Biochemist: The target is a TusA-related sulfurtransferase from Aquificales: MSKKEEIKVEGATVPVYRFVEDGITYFEFDTSMLGPPEPMINALAVLKLLDSSDKRVIMINHKKPMGLFDKISDKYDYEIEEIDGKYKIIFKLKE

The starting nanobody, numbered sequentially like the target, is: EVQLVESGGRLVRTGGSLRLSCAASGFTFRTADMGWFRQAPGKEREVVAAIYVGSGPTWHADFVKGRFTISRDNAKNTVYLQMNSLKPEDTAVYYCAAELSIGPGTRRLRLYWGQGTQVTVSS

This is the structural model for those sequences.
């Protein structure tokens, strides 16, 4: 696993971190202190970085962002995990 | 068939209050995450509030901070939006929504909509 590095993402309003684990590049951000529309804005901005199958986006939020999944399901697959009272959502390009 | 029927939208004055209702059928209501969205002329539909299963946590948009409250009555298969301190910028069509898991063993979620109810806030 590489060291997490903050990167600049156009349209994001929270810090986004990049790291590599087992050949997969991850882009991670946390909107848990924010309410709508901020989780949606940041998710849509960071998802634009998914241009290949070896990349993933990790979103951390205190709620499941209602409306996000339906909006993006044409392009992306996702898995939702509840950890320590928050949601960890991992997105990848749909094959 | 999922059905969501909103009611209660009308003309109100600035500072007024209004309660929206949404009658739900065609799915197991108590296991669904429910929400209210709104769409003003020339704008995209946006989430206003959500109420989740489990202990029933709620999630409200920043722009309604402290003015709107979502609630649900599982016995009546109904979700509510109590709207207080209404402002002209709250003028919109308000839509009830249900977010349901589709397919066995899947984490795929689909959002179902009602037809909407018009709320108009005059100065």
């Amino acid at each position: 696993m590489s060291k997490k590095e903050e990167i600049k993402v156009e349209g994001a309003t929270v810090p986004v971190y990049r790291f590599v684990e087992d050949g997969i590049t991850y882009f991670e951000f946390d909107t848990s202190m924010l309410g709508p529309p901020e989780p949606m804005i940041n998710a849509l901005a960071v998802l634009k970085l998914l241009d290949s199958s070896d990349k993933r986006v990790i979103m951390i939020n205190h709620k499941k962002p209602m409306g996000l999944f339906d909006k993006i399901s044409d392009k992306y697959d996702y898995e939702i995990e509840e950890i320590d009272g928050k949601y960890k959502i991992i997105f990848k390009l749909k094959e | 068939e999922v059905q969501l029927v909103e009611s209660g939208g009308r003309l109100v004055r600035t500072g007024g209050s209004l309660r929206l209702s949404c009658a739900a059928s065609g799915f197991t209501f108590r296991t669904a995450d429910m929400g209210w969205f709104r769409q003003a002329p020339g704008k995209e539909r946006e989430v206003v509030a959500a109420i989740y299963v489990g202990s029933g946590p709620t999630w409200h948009a920043d722009f309604v901070k402290g003015r709107f409250t979502i609630s649900r009555d599982n016995a009546k298969n109904t979700v509510y939006l109590q709207m207080n301190s209404l402002k002209p910028e709250d003028t919109a069509v308000y839509y009830c929504a249900a977010e349901l898991s589709i397919g066995p063993g899947t984490r795929r979620l689909r959002l179902y909509w009602g037809q909407g109810t018009q709320v108009t806030v005059s100065s």

Structural biologist: All structures and binding outcomes here are computational predictions, not measurements.

Biochemist: Should the binder's Tyr52→Asn/Arg107→Tyr candidate bind worse than our starting baseline?

Structural biologist: Yes, far worse, by prediction. Tyr52 in CDR2 lies against target Lys63 and Lys64, hydrogen-bonding to the latter's backbone, while Arg107 in CDR3 only grazes a target strand. The candidate has no reliable placement, and neither mutation can be singled out.

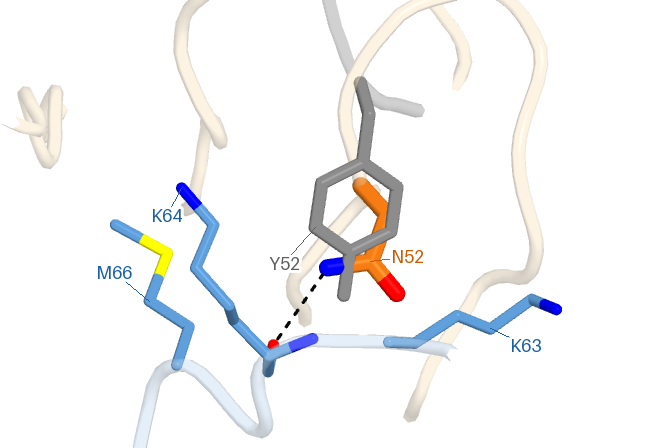
Tyr52→Asn near target Lys63, Lys64 and Met66, with the old side chain gray, the new orange and target residues blue. Each close-up shows one of several predicted models, with close polar atoms joined by dashes; a bond that most other predictions lack is treated as absent in the text.

Biochemist: Does Leu109→Tyr strengthen or weaken the complex?

Structural biologist: It greatly weakens the predicted complex. Leu109 in CDR3 rests on target Phe69, and its backbone hydrogen-bonds to target Tyr78. With tyrosine, no dependable arrangement emerges to show why.

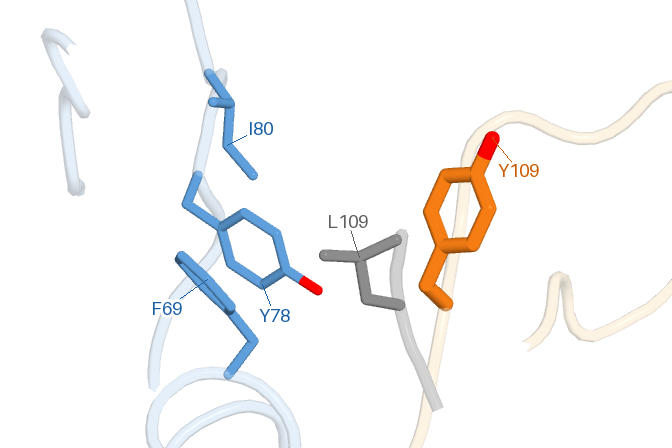
Leu109→Tyr, overlaid on the baseline pose, near target Phe69, Tyr78 and Ile80.

Biochemist: Is Tyr52→Phe deleterious to binding?

Structural biologist: Yes, severely so in the model, which cannot place this candidate reliably. Only the hydroxyl is removed, suggesting that the starting pose depends on its hydrogen bond to target Lys64.

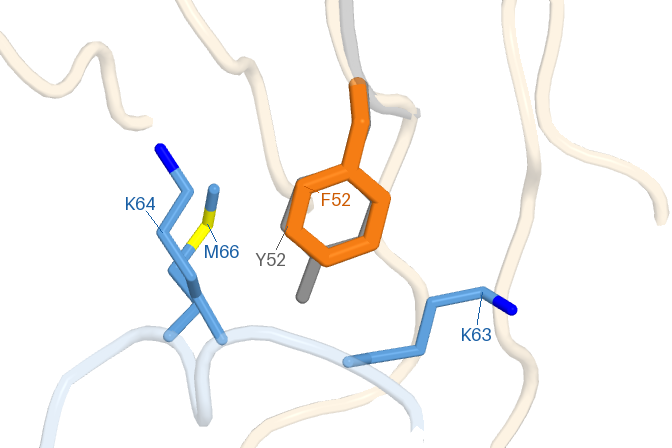
Tyr52→Phe, overlaid on the baseline pose, near target Lys63 and Lys64.

Biochemist: How does Gly35→Trp/Arg107→Leu compare with the baseline?

Structural biologist: It probably underperforms by far, and its docking is uncertain. Both original residues make only marginal contact, Gly35 in CDR1 with target Met66. Tryptophan may not fit there, though its effect isn't isolated.

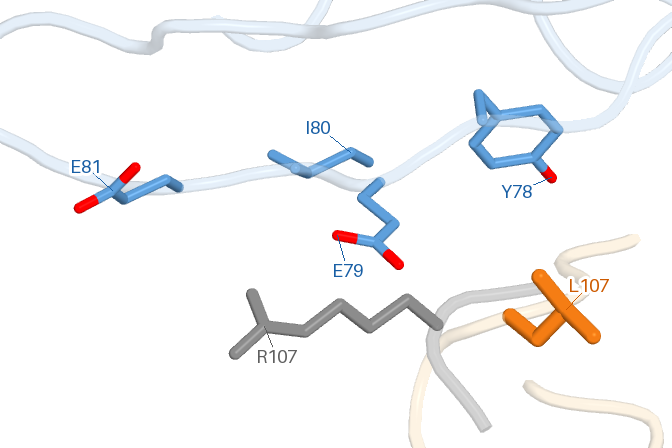
Arg107→Leu, overlaid on the baseline pose, near target Tyr78 through Glu81.

Biochemist: True or false: Leu111→Asp binds less tightly than the baseline.

Structural biologist: True, predicted binding is far weaker, without a settled pose. Leu111 in CDR3 lies against target Met66 and Asp70, so aspartate plausibly sacrifices hydrophobic contact and brings like charges together.

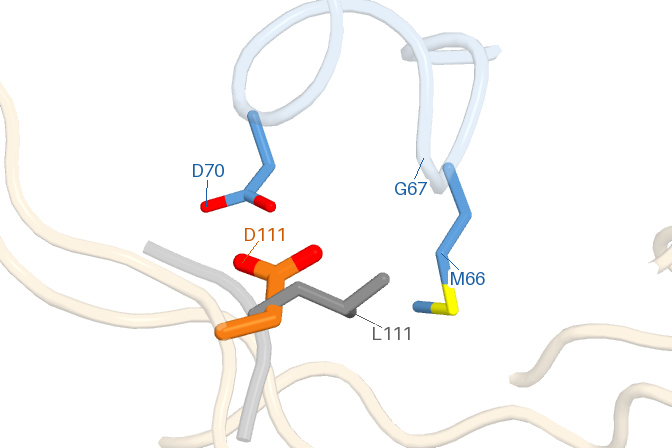
Leu111→Asp, overlaid on the baseline pose, near target Met66 and Asp70.

Biochemist: Should we expect Ala50→Phe/Glu99→Arg to bind worse?

Structural biologist: Yes, I expect far worse binding. Ala50 in CDR2 and Glu99 in CDR3 both contact target Met66, and Glu99 hydrogen-bonds to target Gly67's backbone. Added bulk or reversed charge could explain why no convincing complex emerges.

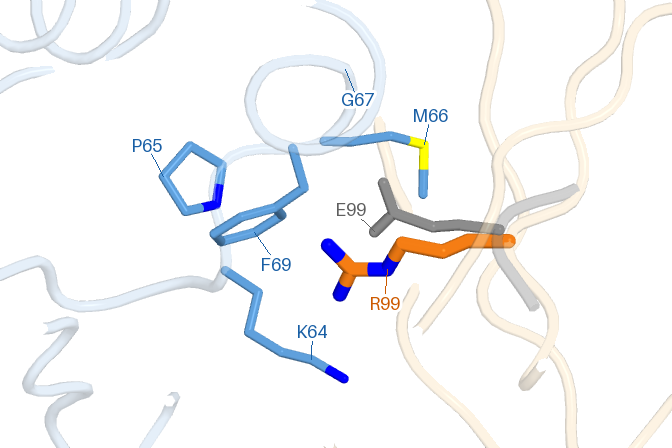
Glu99→Arg, overlaid on the baseline pose, near target Lys64, Met66 and Gly67.

Biochemist: Does Leu109→Thr/Leu111→Ile strengthen or weaken binding?

Structural biologist: It sharply weakens predicted binding, leaving the pose unresolved. These leucines cover target Phe69, Met66 and Asp70. Side chains that branch nearer the backbone may cover that helical surface poorly.

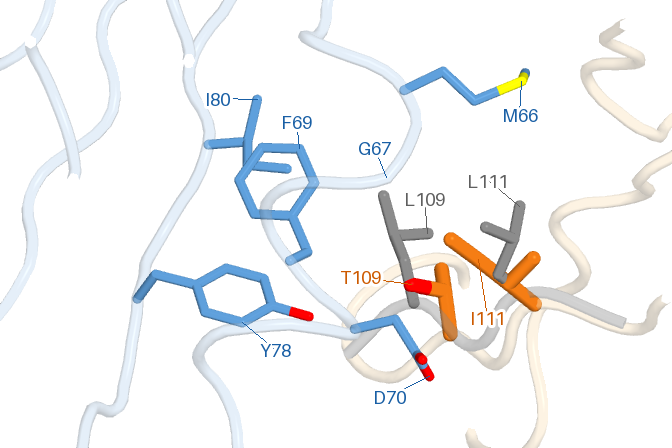
Leu109→Thr/Leu111→Ile, overlaid on the baseline pose, near target Met66, Phe69 and Asp70.

Biochemist: Is Met34→Trp deleterious?

Structural biologist: Yes, strongly, by prediction, with no trustworthy placement. Met34 in CDR1 only brushes target Met66, so contacts explain little. This position usually faces the nanobody's core, which tryptophan might disturb.

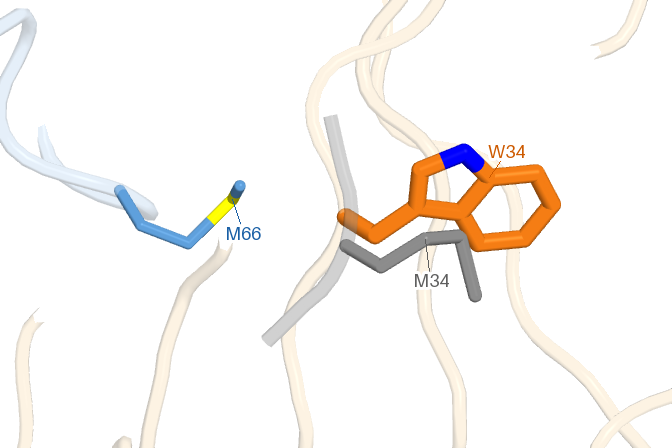
Met34→Trp near target Met66.

Biochemist: How does Tyr52→Leu/Leu111→Tyr fare against the baseline?

Structural biologist: It probably does far worse. Leucine cannot reproduce Tyr52's hydrogen bond to target Lys64, and tyrosine adds bulk beside target Met66 and Asp70. Either could matter, but the geometry is too uncertain to tell.

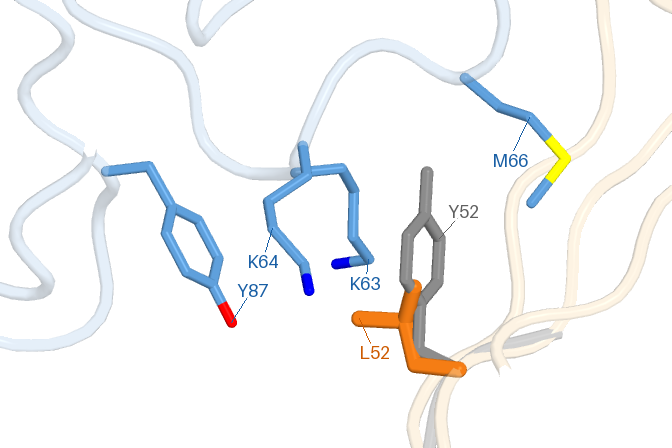
Tyr52→Leu, overlaid on the baseline pose, near target Lys63 and Lys64.

Biochemist: True or false: Pro57→Ser/Glu99→Leu binds less tightly.

Structural biologist: False, it is predicted to bind more tightly and becomes the baseline. Ser57 in CDR2 hydrogen-bonds to target Lys63, which proline hardly reaches. Leu99 gives up the bond to target Gly67 but nestles against Lys64, Met66 and Phe69, whose nonpolar portions may suit it. Either mutation could be responsible.

The pose also shifts. Framework Phe37 gains target Gly67 and Asp70, and framework Arg45 forms a salt bridge with Asp70. Binder Val47 leaves target Pro36, Ala50 leaves target Met66, and Tyr52 loses its hydrogen bond.

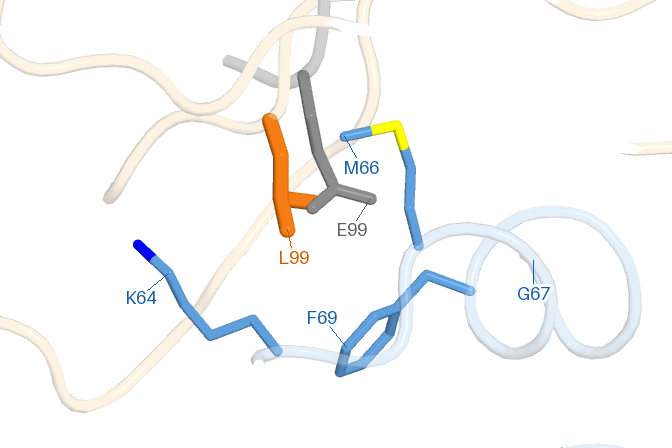
Glu99→Leu near target Lys64, Met66, Gly67 and Phe69.

Biochemist: Should Leu111→Ile bind worse than this baseline?

Structural biologist: Yes, predicted binding is worse. Leucine fits against target Met66, Phe69 and Asp70, whereas isoleucine merely skims the first two. Binder Arg107 also loses a salt bridge to target Glu79. Shape seems to matter beyond hydrophobicity.

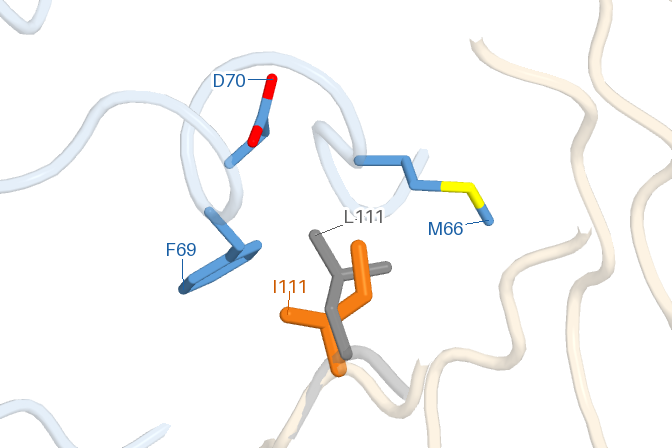
Leu111→Ile near target Met66, Phe69 and Asp70.

Biochemist: Does Trp59→Tyr strengthen or weaken the complex?

Structural biologist: It strengthens the modelled complex and is carried forward. Either ring at this CDR2 position meets target Pro36. Binder Asp33 and Ala50 now contact target Met66, and Tyr52 regains its hydrogen bond, so the smaller ring may let its neighbors settle closer.

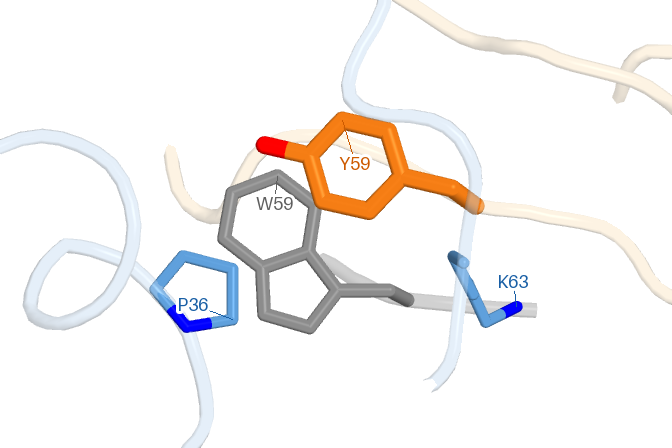
Trp59→Tyr near target Pro36 and Lys63.

Biochemist: Is Leu99→Phe deleterious to binding?

Structural biologist: Yes, the predicted loss is large. Phenylalanine retains target Lys64 and Phe69 and reaches Tyr78 and Ile80, while binder Asp33 loses target Met66. Crowding is possible, but the contacts don't explain so large a drop.

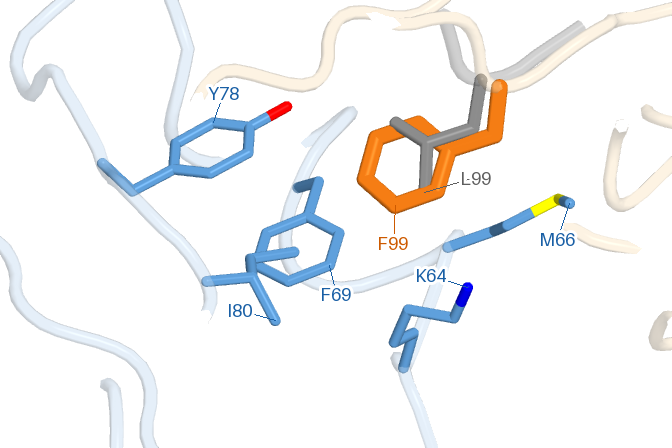
Leu99→Phe near target Lys64, Phe69, Tyr78 and Ile80.

Biochemist: How does Leu109→Tyr perform on the current baseline?

Structural biologist: It probably outperforms it, and is kept. Leucine here contacts target Ile80; tyrosine lies against both Ile80 and Tyr78 and pairs backbones with Tyr78. Binder Ala50 loses target Met66, and Tyr52 loses target Lys64. The same mutation is very damaging in the starting design, so the shifted pose may be what accommodates the ring.

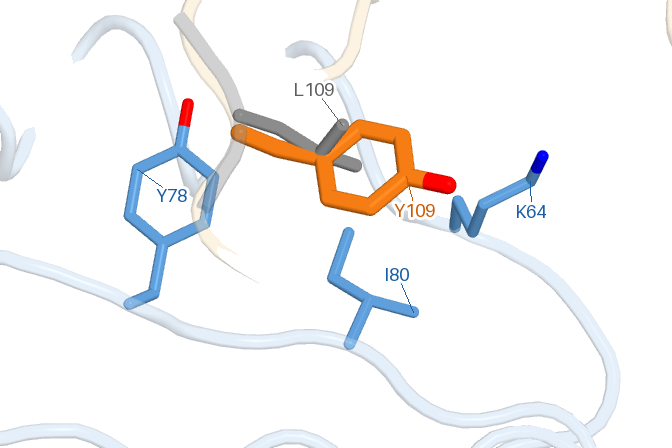
Leu109→Tyr near target Lys64, Tyr78 and Ile80.

Biochemist: True or false: Tyr52→Leu/Tyr59→Trp binds less tightly.

Structural biologist: True, according to the prediction. Leu52 loses tyrosine's contact with target Lys63 and finds no consistent partner, while Trp59 only grazes target Pro36 and Lys63. Binder Arg108's salt bridge to target Asp77 also disappears. Both mutations may loosen CDR2's hold.

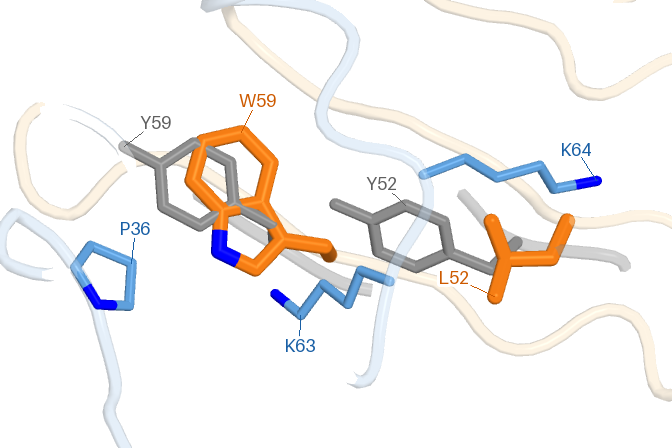
Tyr52→Leu/Tyr59→Trp near target Pro36, Lys63 and Lys64.

Biochemist: Should Gly35→Leu bind worse than the baseline?

Structural biologist: Yes, far worse in the model, with no credible docking. Glycine scarcely meets target Met66, but both candidates that enlarge it fare badly, suggesting that it leaves necessary room.

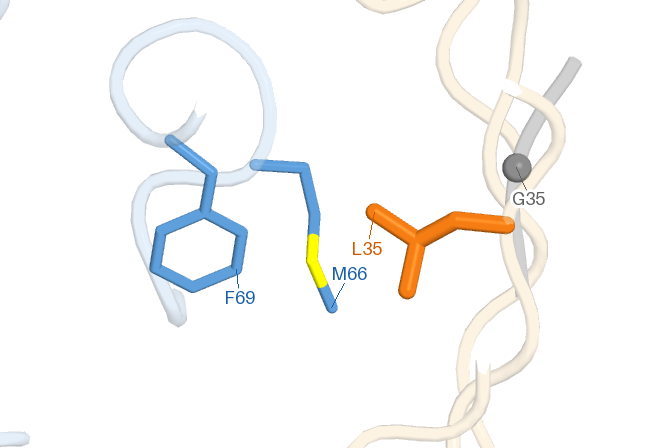
Gly35→Leu near target Met66 and Phe69.

Biochemist: Does Tyr109→Gln strengthen or weaken the complex?

Structural biologist: Neither: predicted binding is about equal, so tyrosine stays. Glutamine keeps target Ile80 and a backbone bond to Tyr78, trading the ring's Tyr78 contact for a hydrogen bond to target Lys64. Binder Ala50 and Tyr52 recover their contacts while Arg108 loses its salt bridge, so the changes may cancel.

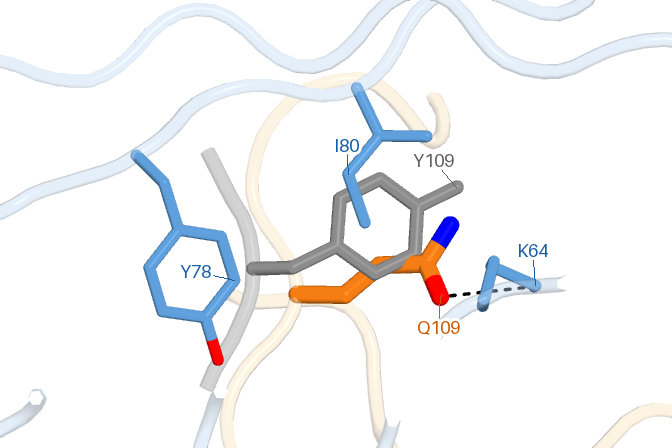
Tyr109→Gln near target Lys64, Tyr78 and Ile80.

Biochemist: Is Leu111→Tyr deleterious?

Structural biologist: Yes, computed binding is far worse. Tyrosine keeps target Met66, Phe69 and Asp70 and hydrogen-bonds to Met66's backbone, while binder Tyr109 gains target Lys64. However, binder Phe37 loses target Gly67, and binder Glu44 and Arg108 lose their salt bridges. The larger ring may push those regions away.

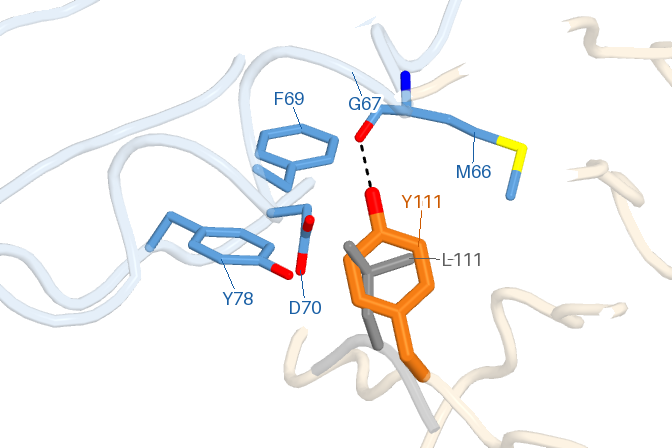
Leu111→Tyr near target Met66, Phe69 and Asp70.

Biochemist: Which candidate is best overall?

Structural biologist: Pro57→Ser/Trp59→Tyr/Glu99→Leu/Leu109→Tyr, which has a confidently modelled interface and far better predicted binding than the start: EVQLVESGGRLVRTGGSLRLSCAASGFTFRTADMGWFRQAPGKEREVVAAIYVGSGSTYHADFVKGRFTISRDNAKNTVYLQMNSLKPEDTAVYYCAALLSIGPGTRRYRLYWGQGTQVTVSS

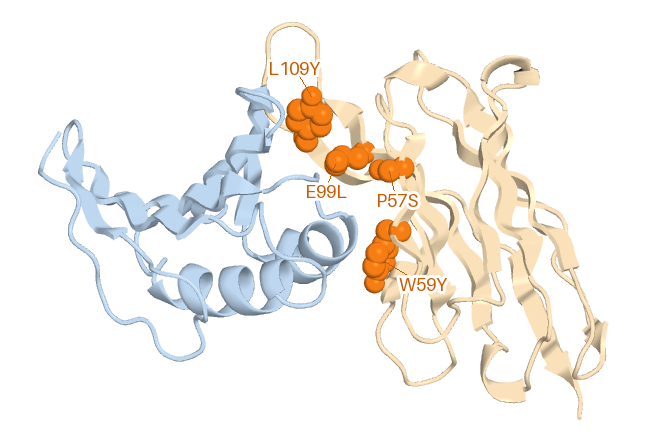
The final complex, with the target pale blue, the binder pale orange and side chains differing from the start as orange spheres.

Biochemist: What does this target want from a binder?

Structural biologist: The predictions favor closely fitted hydrophobic side chains around target Met66 and Phe69: binder Phe37, Leu99 and Leu111. In CDR2 they favor Tyr52 and Ser57 beside target Lys63, and Tyr59 against target Pro36. Binder positions 107 and 109 pair backbones with target Ile80 and Tyr78, and either tyrosine or glutamine serves at 109 in this pose. Salt bridges link binder Asp33, Glu44, Arg45, Arg107 and Arg108 to target Lys64, Lys71, Asp70, Glu81 and Asp77, respectively.

They disfavor extra bulk at binder positions 34 and 35, replacing Tyr52, phenylalanine at 99, and aspartate, isoleucine or tyrosine at 111, even where a larger ring adds local contacts.